# Mutating a minibinder against ADP-ribose pyrophosphatase

The starting design was a 77-residue minibinder, modelled with its first strand paired to a strand of its target, an ADP-ribose pyrophosphatase from Actinomycetes.

Target sequence: MSTPDYPIQALNKAMLEAVDFIHAEGWDASPTLFALVPAELVGSALPEEDDSPLALVVQDNLPEHIQPGSEELGDYISRVSWPSQVIGAVLAQEIIFRDSSDPAAGPRPARLFSGVLQGDHELTLLQMRPSEEELEARGPFAADEIELRGGPGVAPGVIAALRMTLD

Starting binder: LKIVKLKKLLIKLSQRMKDDDNPIVELHAFAIAEDGRKVELQVEGDSLEEAFKKLREKMKSKNIVNEGKFPSSSLKN

Computed backbone of the complex, before any changes:
């Protein structure tokens, strides 16, 4: 096994690309599972100027009716078997986020991105969903804006399930 | 000779078993050309590496180029 070491910045860049992709799909979407593969494996199919070390590839066989945050989703994820040379995974799903560090804030809808790489790298990001009031107040382009924050410790079971897919 | 320049490319992965221990890796590429046309390509291989090789060959044979822009970090320099 000759897997190159990839830094956490490679995972971060891939996850930001996943955020942009799923944002374009819109809200109220089904969960999406991505494989991360070395960019050199994809080769010239990638944009010529793209210098990202990892490429995203979408898992095509996610069952149609698996709900975000469900036990069924976790069970499915933990049993995924990738082809060789997949070296990471990212799951995007919509959740209700409760910020334990700000108990005055109520639950907020968000999109959770959970990512892992072979080795010990993991990362969690939250894309906060704007409320109808925020969209009305911010003008006609508010829906194009992305409010992104880190999510350390959010949904650690998802991280564990994703790691099981990498072996 | 007409070059098809892509604006966006999505690659989907699936895997099925040909028989006992012989997987087949499938890649289904969905693309949007600069002129708005949708382009779809599908390939199979005995490995992820072989499937991507076939994808690149099919893109080349159809004069498909994934012309992207410089990453934001590069453009800041």
């Amino acid at each position: 096994m000759s897997t190159p070491d990839y830094p956490i910045q490679a995972l971060n860049k891939a996850m930001l690309e996943a955020v942009d992709f799923i944002h374009a799909e819109g809200w109220d979407a089904s969960p999406t599972l991505f494989a991360l593969v070395p960019a050199e494996l994809v080769g010239s199919a990638l944009p010529e100027e793209d210098d990202s070390p990892l490429a995203l590839v979408v898992q095509d066989n996610l069952p149609e009716h698996i709900q975000p945050g469900s036990e069924e989703l976790g069970d499915y994820i933990s049993r995924v078997s990738w082809p060789s040379q997949v070296i990471g995974a990212v799951l995007a799903q919509e959740i209700i986020f409760r910020d334990s560090s700000d108990p005055a804030a109520g639950p907020r809808p968000a999109r959770l991105f959970s990512g892992v790489l072979q080795g010990d790298h993991e990362l969690t990001l939250l894309q906060m969903r704007p409320s109808e009031e925020e969209l009305e107040a911010r003008g006609p382009f508010a829906a194009d804006e992305i409010e992104l924050r880190g999510g350390p410790g959010v949904a650690p079971g998802v991280i564990a399930a994703l790691r099981m897919t990498l072996d | 000779l007409k070059i098809v320049k892509l604006k966006k490319l999505l690659i989907k992965l699936s895997q099925r078993m040909k028989d006992d221990d012989n997987p087949i890796v499938e890649l289904h590429a969905f693309a949007i050309a600069e002129d708005g046309r949708k382009v779809e390509l599908q390939v199979e291989g005995d490995s992820l590496e072989e499937a991507f090789k076939k994808l690149r060959e099919k893109m080349k044979s159809k004069n498909i180029v994934n012309e992207g822009k410089f990453p934001s970090s590069s453009l800041k320099n």

Binder I11 and L13 made backbone hydrogen bonds to target V58, and L13 also bonded to target D60. Binder L10 lay against target F21 and V58, while the L13 side chain met target V57, W82 and P83. Alongside, the binder's first helix covered target L41 through A45.

All structures and outcomes here were computed: each verdict came from scoring a predicted interface, with no experiment behind it.

## 1. Positions 14 and 67

S to P at position 14, with E to K at position 67, was superior to the start by the score. Binder residue 14 only grazed the target near Q59 and D60, and residue 67 had no steady partner in either form. Yet the pose shifted: binder L13 exchanged its backbone bond to target D60 for one to Q59, and binder Q15 moved its hydrogen bond from target S81 to Y76. Proline restricts the backbone and may have set the loop's course. Both mutations were carried forward.

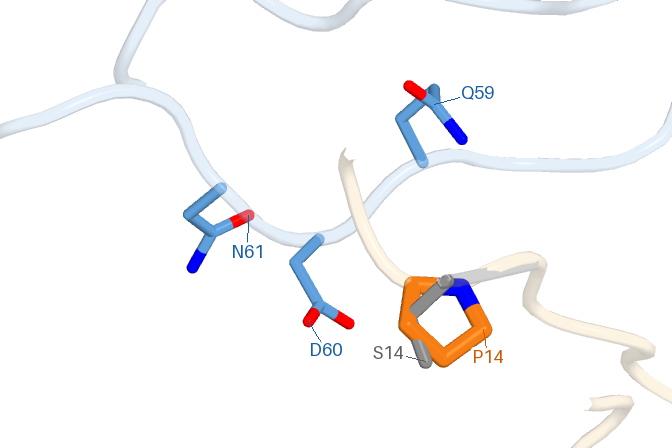
S to P at position 14 near target Q59, D60 and N61, with the old side chain gray, the new one orange and target residues blue. Only one of the repeated predictions is pictured each time, with dashes for its possible hydrogen bonds; the text counts only contacts that most of the models share.

## 2. Positions 15 and 17

Combining Q to R at position 15 with M to K at position 17 gave a variant inferior to the best design so far. Binder R15 kept the bond to target Y76 but lost the one to the D60 backbone. Binder M17 had rested on target Y76, R79 and V80 and bonded to S81, whereas lysine only brushed R79 and S81. Added positive charge may suit this partly greasy, arginine-bearing patch poorly.

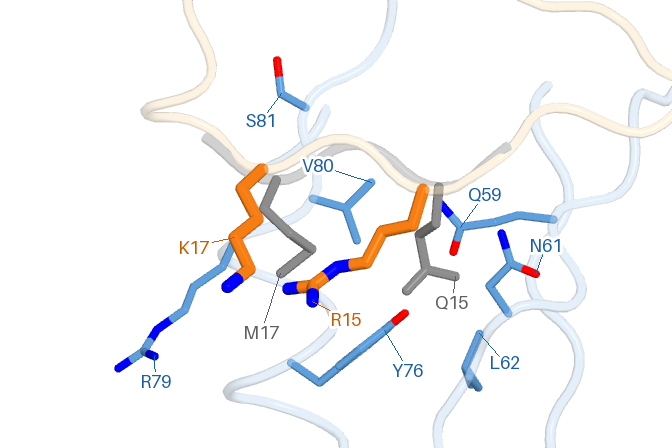
Q to R at position 15 and M to K at position 17, with target Q59, Y76 and R79 through S81.

## 3. Positions 10 and 25

The score was essentially unchanged by L to F at position 10 and V to L at position 25, so neither was kept. Binder F10 retained target F21 but lost V58, while binder residue 25 stayed on target P83. Larger hydrophobic side chains brought no net benefit as a pair.

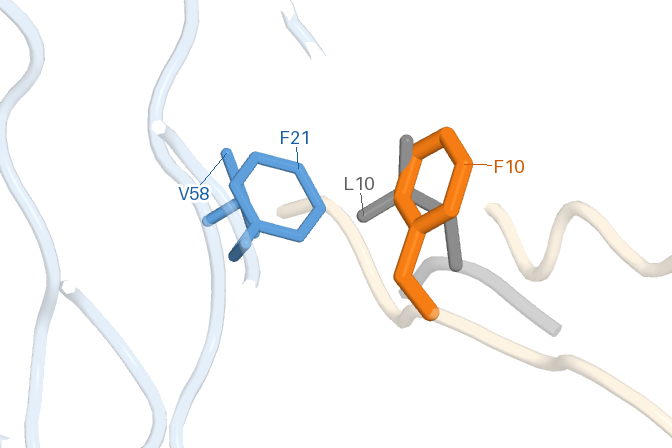
L to F at position 10 beside target F21 and V58.

## 4. Positions 14 and 17

P to K at position 14, together with M to W at position 17, was far inferior. Binder K14 reached target D60, but W17 held none of methionine's contacts. The pose moved, and binder Q15 left target Y76. Tryptophan may have been too bulky, though removing the proline could also have unsettled the loop.

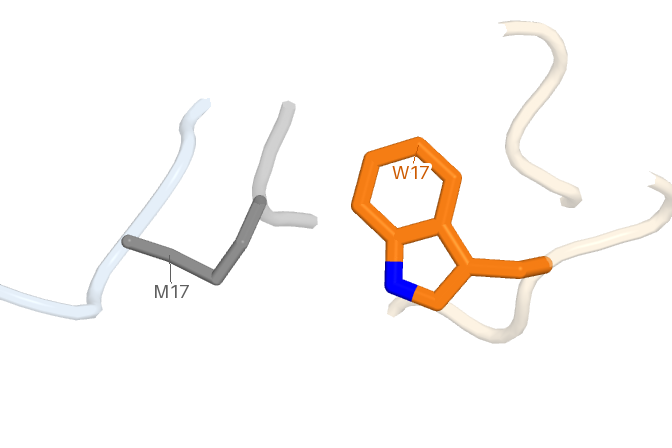
M to W at position 17, with the old binder laid onto the new pose and no target residue near enough to draw.

## 5. Positions 52 and 69

The variant with F to L at position 52 and K to R at position 69 was inferior by the score. Binder L52 still met target L41 and V42, and binder residue 69 lost only a glancing contact with target P47. The contacts explain little, although leucine may cover that hydrophobic pair less fully than a ring does.

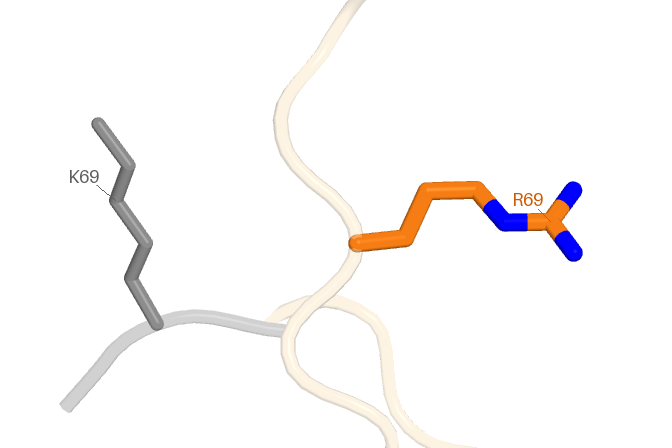
K to R at position 69, with the old binder superimposed on the new pose and no target residue within drawing range.

## 6. Positions 14 and 68

P to N at position 14 and G to Y at position 68 together proved inferior. Binder N14 gained a hydrogen bond to target N61, while Y68, like the glycine, merely skimmed target P47. The bonds from binder L13 to target Q59 and from binder Q15 to target Y76 disappeared, suggesting that loop shape mattered more than the added polar contact.

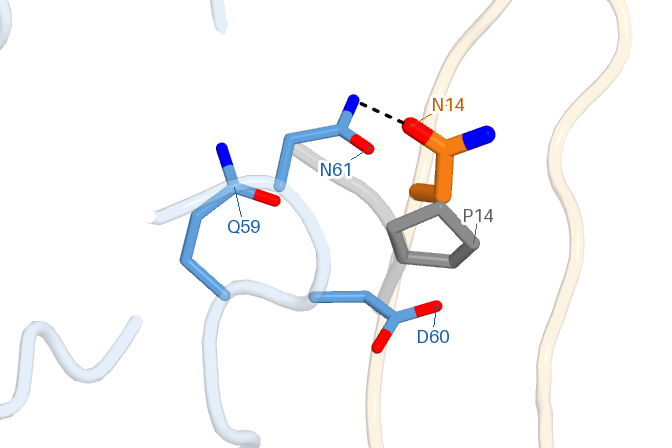
P to N at position 14 alongside target Q59, D60 and N61.

## 7. Positions 18 and 48

By the score, K to N at position 18 plus L to I at position 48 was far inferior. Binder K18 had hydrogen-bonded to the target backbone at S78, R79 and M164; the shorter, neutral asparagine held nothing steadily, and neighbouring M17 lost contacts too. Binder residue 48 left target L41 for V37, P83, Q85 and V86. Losing the lysine anchor is a plausible cause, but its effect was not isolated.

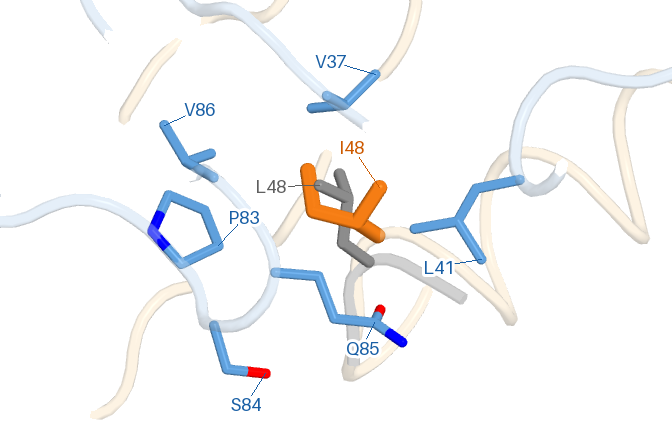
L to I at position 48 among target V37, L41 and P83 through V86.

## 8. Positions 66 and 73

N to Q at position 66, paired with S to N at position 73, was inferior. Binder Q66 stayed against target P47 but lost asparagine's hydrogen bond to the target A45 backbone, perhaps because the extra methylene misplaced the amide. New contacts, including binder N73 on target A24 and a salt bridge from binder K69 to target E17, did not compensate.

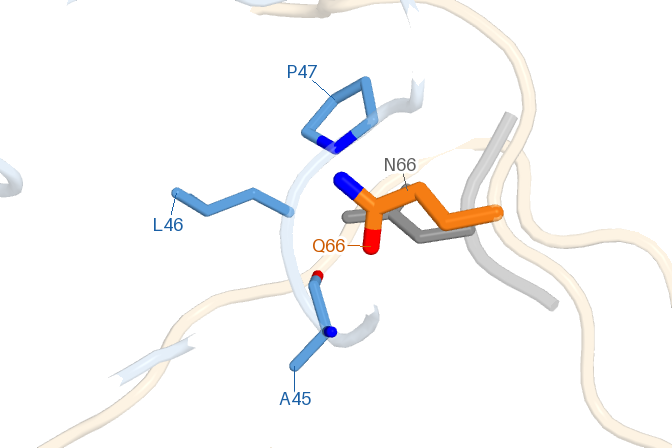
N to Q at position 66 next to target A45, L46 and P47.

## 9. Positions 14 and 71

Changing P to S at position 14 and P to A at position 71 produced an inferior variant. With serine restored, binder L13 and Q15 returned to their original hydrogen bonds with target D60 and S81, giving up those to Q59 and Y76. Binder A71 kept target F21 but lost target L56, so either mutation could have contributed.

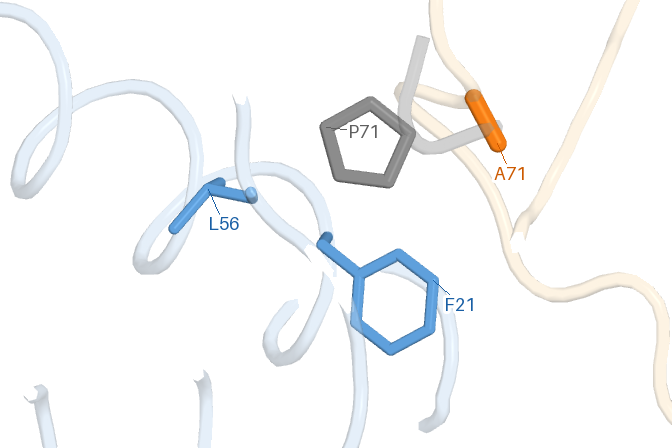
P to A at position 71 with target F21 and L56.

## 10. Positions 16 and 74

R to I at position 16 with S to H at position 74 scored as inferior. Binder I16 preserved the backbone pairing with target S81 and the packing on P83, and binder H74 just reached target D20 and I146. Binder M17 lost its backbone bond to target S81, a possible cost in an otherwise unclear result.

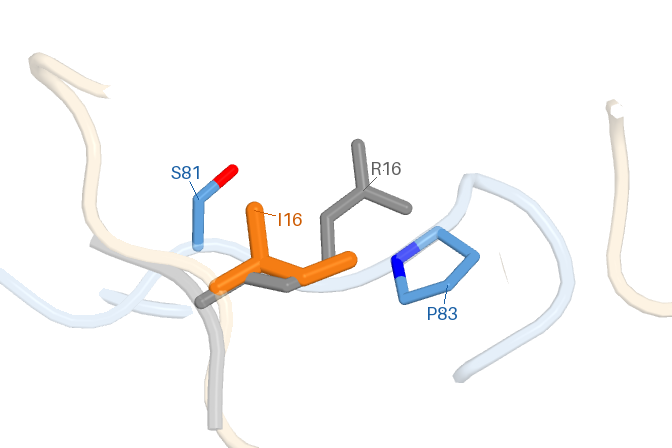
R to I at position 16 beside target S81 and P83.

## 11. Positions 13 and 52

With L to V at position 13 and F to L at position 52, the design was far inferior. It could not be placed reliably on the target, leaving no new contacts to interpret. Binder L13 had leaned on target W82 and P83, and binder F52 on target L41 and V42. Since L52 had allowed a pose in variant 5, the shorter valine, alone or combined with it, may have removed too much hydrophobic packing.

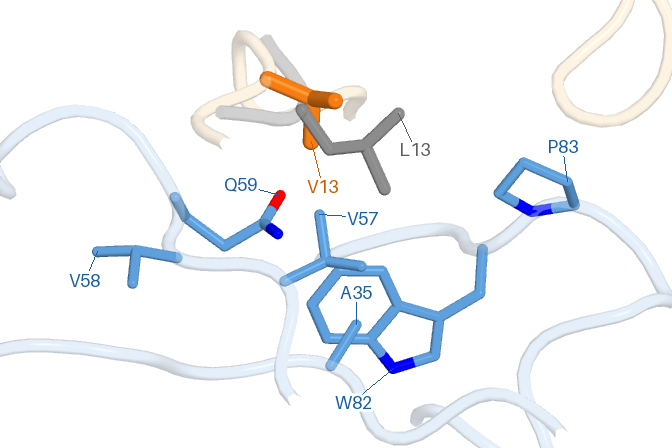
L to V at position 13, with target V57 through Q59, W82 and P83.

## 12. Positions 13 and 49

L to I at position 13 and E to D at position 49 came out level with the best design so far and were not retained. Binder I13 kept target P83 and the V58 backbone pairing, lost the Q59 bond, and traded W82 for V57. Binder D49 reproduced glutamate's contacts with target L41 and Q85. A leucine-sized side chain at 13 seemed sufficient even with different branching.

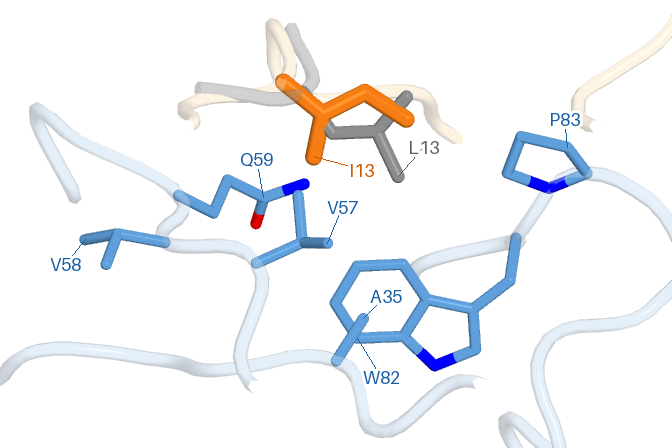
L to I at position 13 among target V57, V58, Q59, W82 and P83.

## 13. Positions 48 and 52

L to I at position 48 alongside F to L at position 52 was inferior by the score. Binder residue 48 again left target L41, this time for Q85, while binder L52 remained on target L41 and V42. Thinner coverage of target L41 would fit this result and the earlier variants containing either mutation.

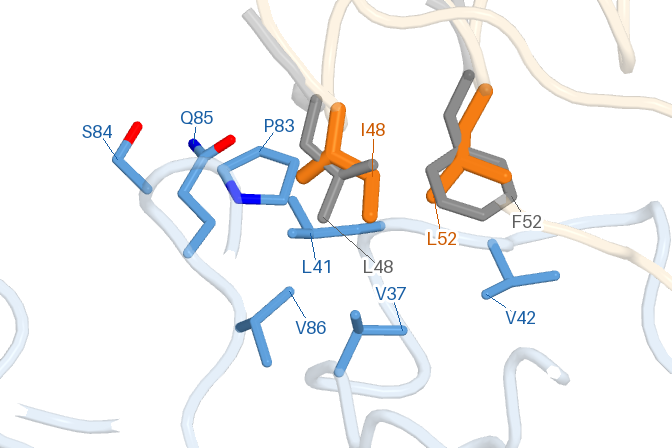
L to I at position 48 and F to L at position 52, near target L41, V42 and Q85.

## 14. Positions 3 and 10

I to T at position 3 and L to V at position 10 made a superior variant. Binder residue 3 had no lasting target contact before or after, and V10 kept leucine's partners, target F21 and V58. Elsewhere, binder L48 added target Q85. Valine's preference for strands may have helped, but the contacts do not settle the cause. Both mutations joined the best design so far.

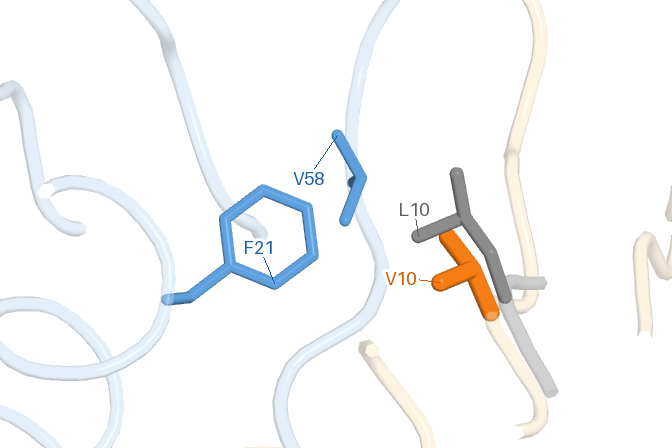
L to V at position 10 against target F21 and V58.

## 15. Positions 73 and 76

S to K at position 73 with K to I at position 76 left the score about where it was. Neither position in the binder's tail engaged the target steadily, before or after, and the mutations were dropped.

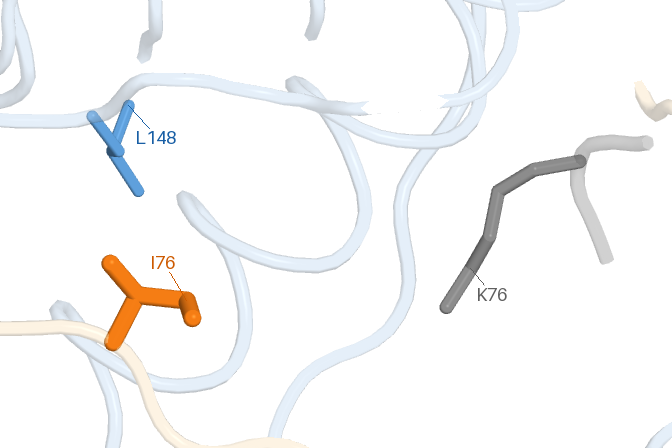
K to I at position 76 with target L148, the old binder laid onto the new pose.

## 16. Positions 48 and 77

The pairing of L to K at position 48 and N to Y at position 77 was far inferior, and no dependable pose emerged. Binder L48 had sat against target L41 and Q85, whereas binder N77 had no regular partner. Placing a charge in the largely hydrophobic surroundings of position 48 is the likelier explanation.

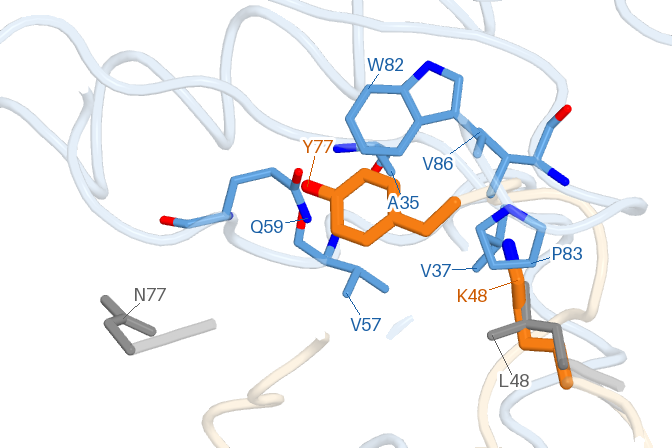
L to K at position 48 and N to Y at position 77, laid onto the earlier pose, with target V37, V57, W82, P83 and V86.

## 17. Positions 49 and 68

E to I at position 49 plus G to A at position 68 was comparable by the score and was not adopted. Binder I49 touched target L41 and Q85 without the former backbone bond to Q85, and binder residue 68 still only grazed target P47. The charge at 49 appeared dispensable.

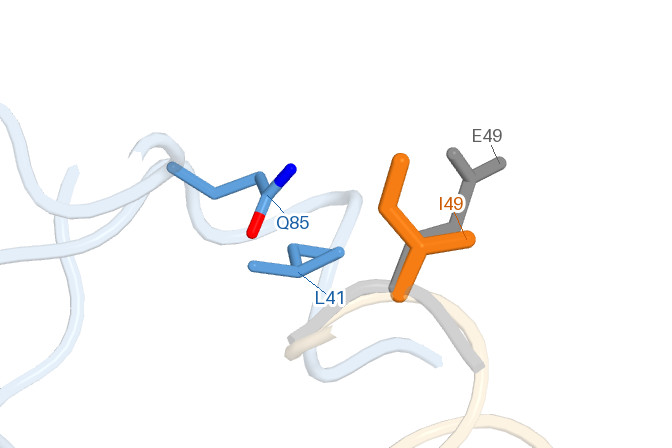
E to I at position 49 beside target L41 and Q85.

## 18. Positions 10 and 14

Reverting V to L at position 10 and P to S at position 14 gave a far inferior variant. Binder L10 still met target F21 and V58, but the pose shifted. Hydrogen bonds from binder L13, Q15 and R16 to target Q59, Y76 and S81, respectively, were lost, and a new salt bridge from binder K5 to target E48 did not offset them. Every variant that removed P14 lost the first two bonds, supporting a role in shaping the loop, although each carried a second mutation.

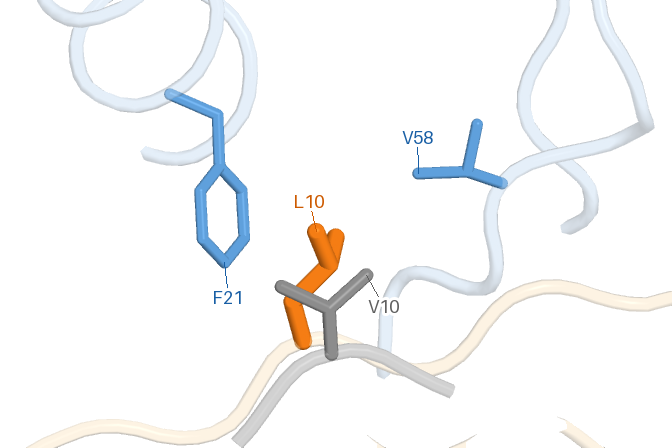
V to L at position 10 with target F21 and V58.

## The resulting design and the target's preferences

The overall best was variant 14, far superior to the start by the score and with a confidently predicted interface. It carried I to T at position 3, L to V at position 10, S to P at position 14 and E to K at position 67.

Final binder: LKTVKLKKLVIKLPQRMKDDDNPIVELHAFAIAEDGRKVELQVEGDSLEEAFKKLREKMKSKNIVNKGKFPSSSLKN

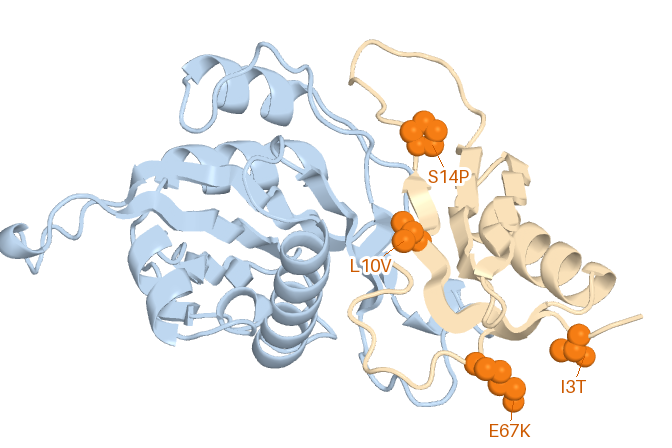
The whole final complex, with the target pale blue, the binder pale orange and side chains that differ from the start as orange spheres.

Because mutations came in pairs, the preferences at single positions remain inferences. The predictions favored a binder strand paired through residues 11 and 13 with target V58, with a compact hydrophobe such as valine at 10 against target F21, and leucine or isoleucine at 13 against target P83. In the following binder loop, they favored proline at 14, glutamine at 15 bonding to target Y76, arginine at 16, flexible methionine at 17, and lysine at 18 reaching the target backbone at S78 and M164.

On the binder helix, the favored arrangement had L48 and aromatic F52 covering the target's L41 and V42 patch, with binder R56, never varied, bonding to the backbone there. Beyond it, the short amide of binder N66 suited the backbone of target A45. Binder position 49 and parts of the tail appeared more tolerant. The predictions argued against replacing P14, shrinking binder residues 13, 18 or 52, putting charge or great bulk at 17, introducing charge or beta-branching at 48, and lengthening 66.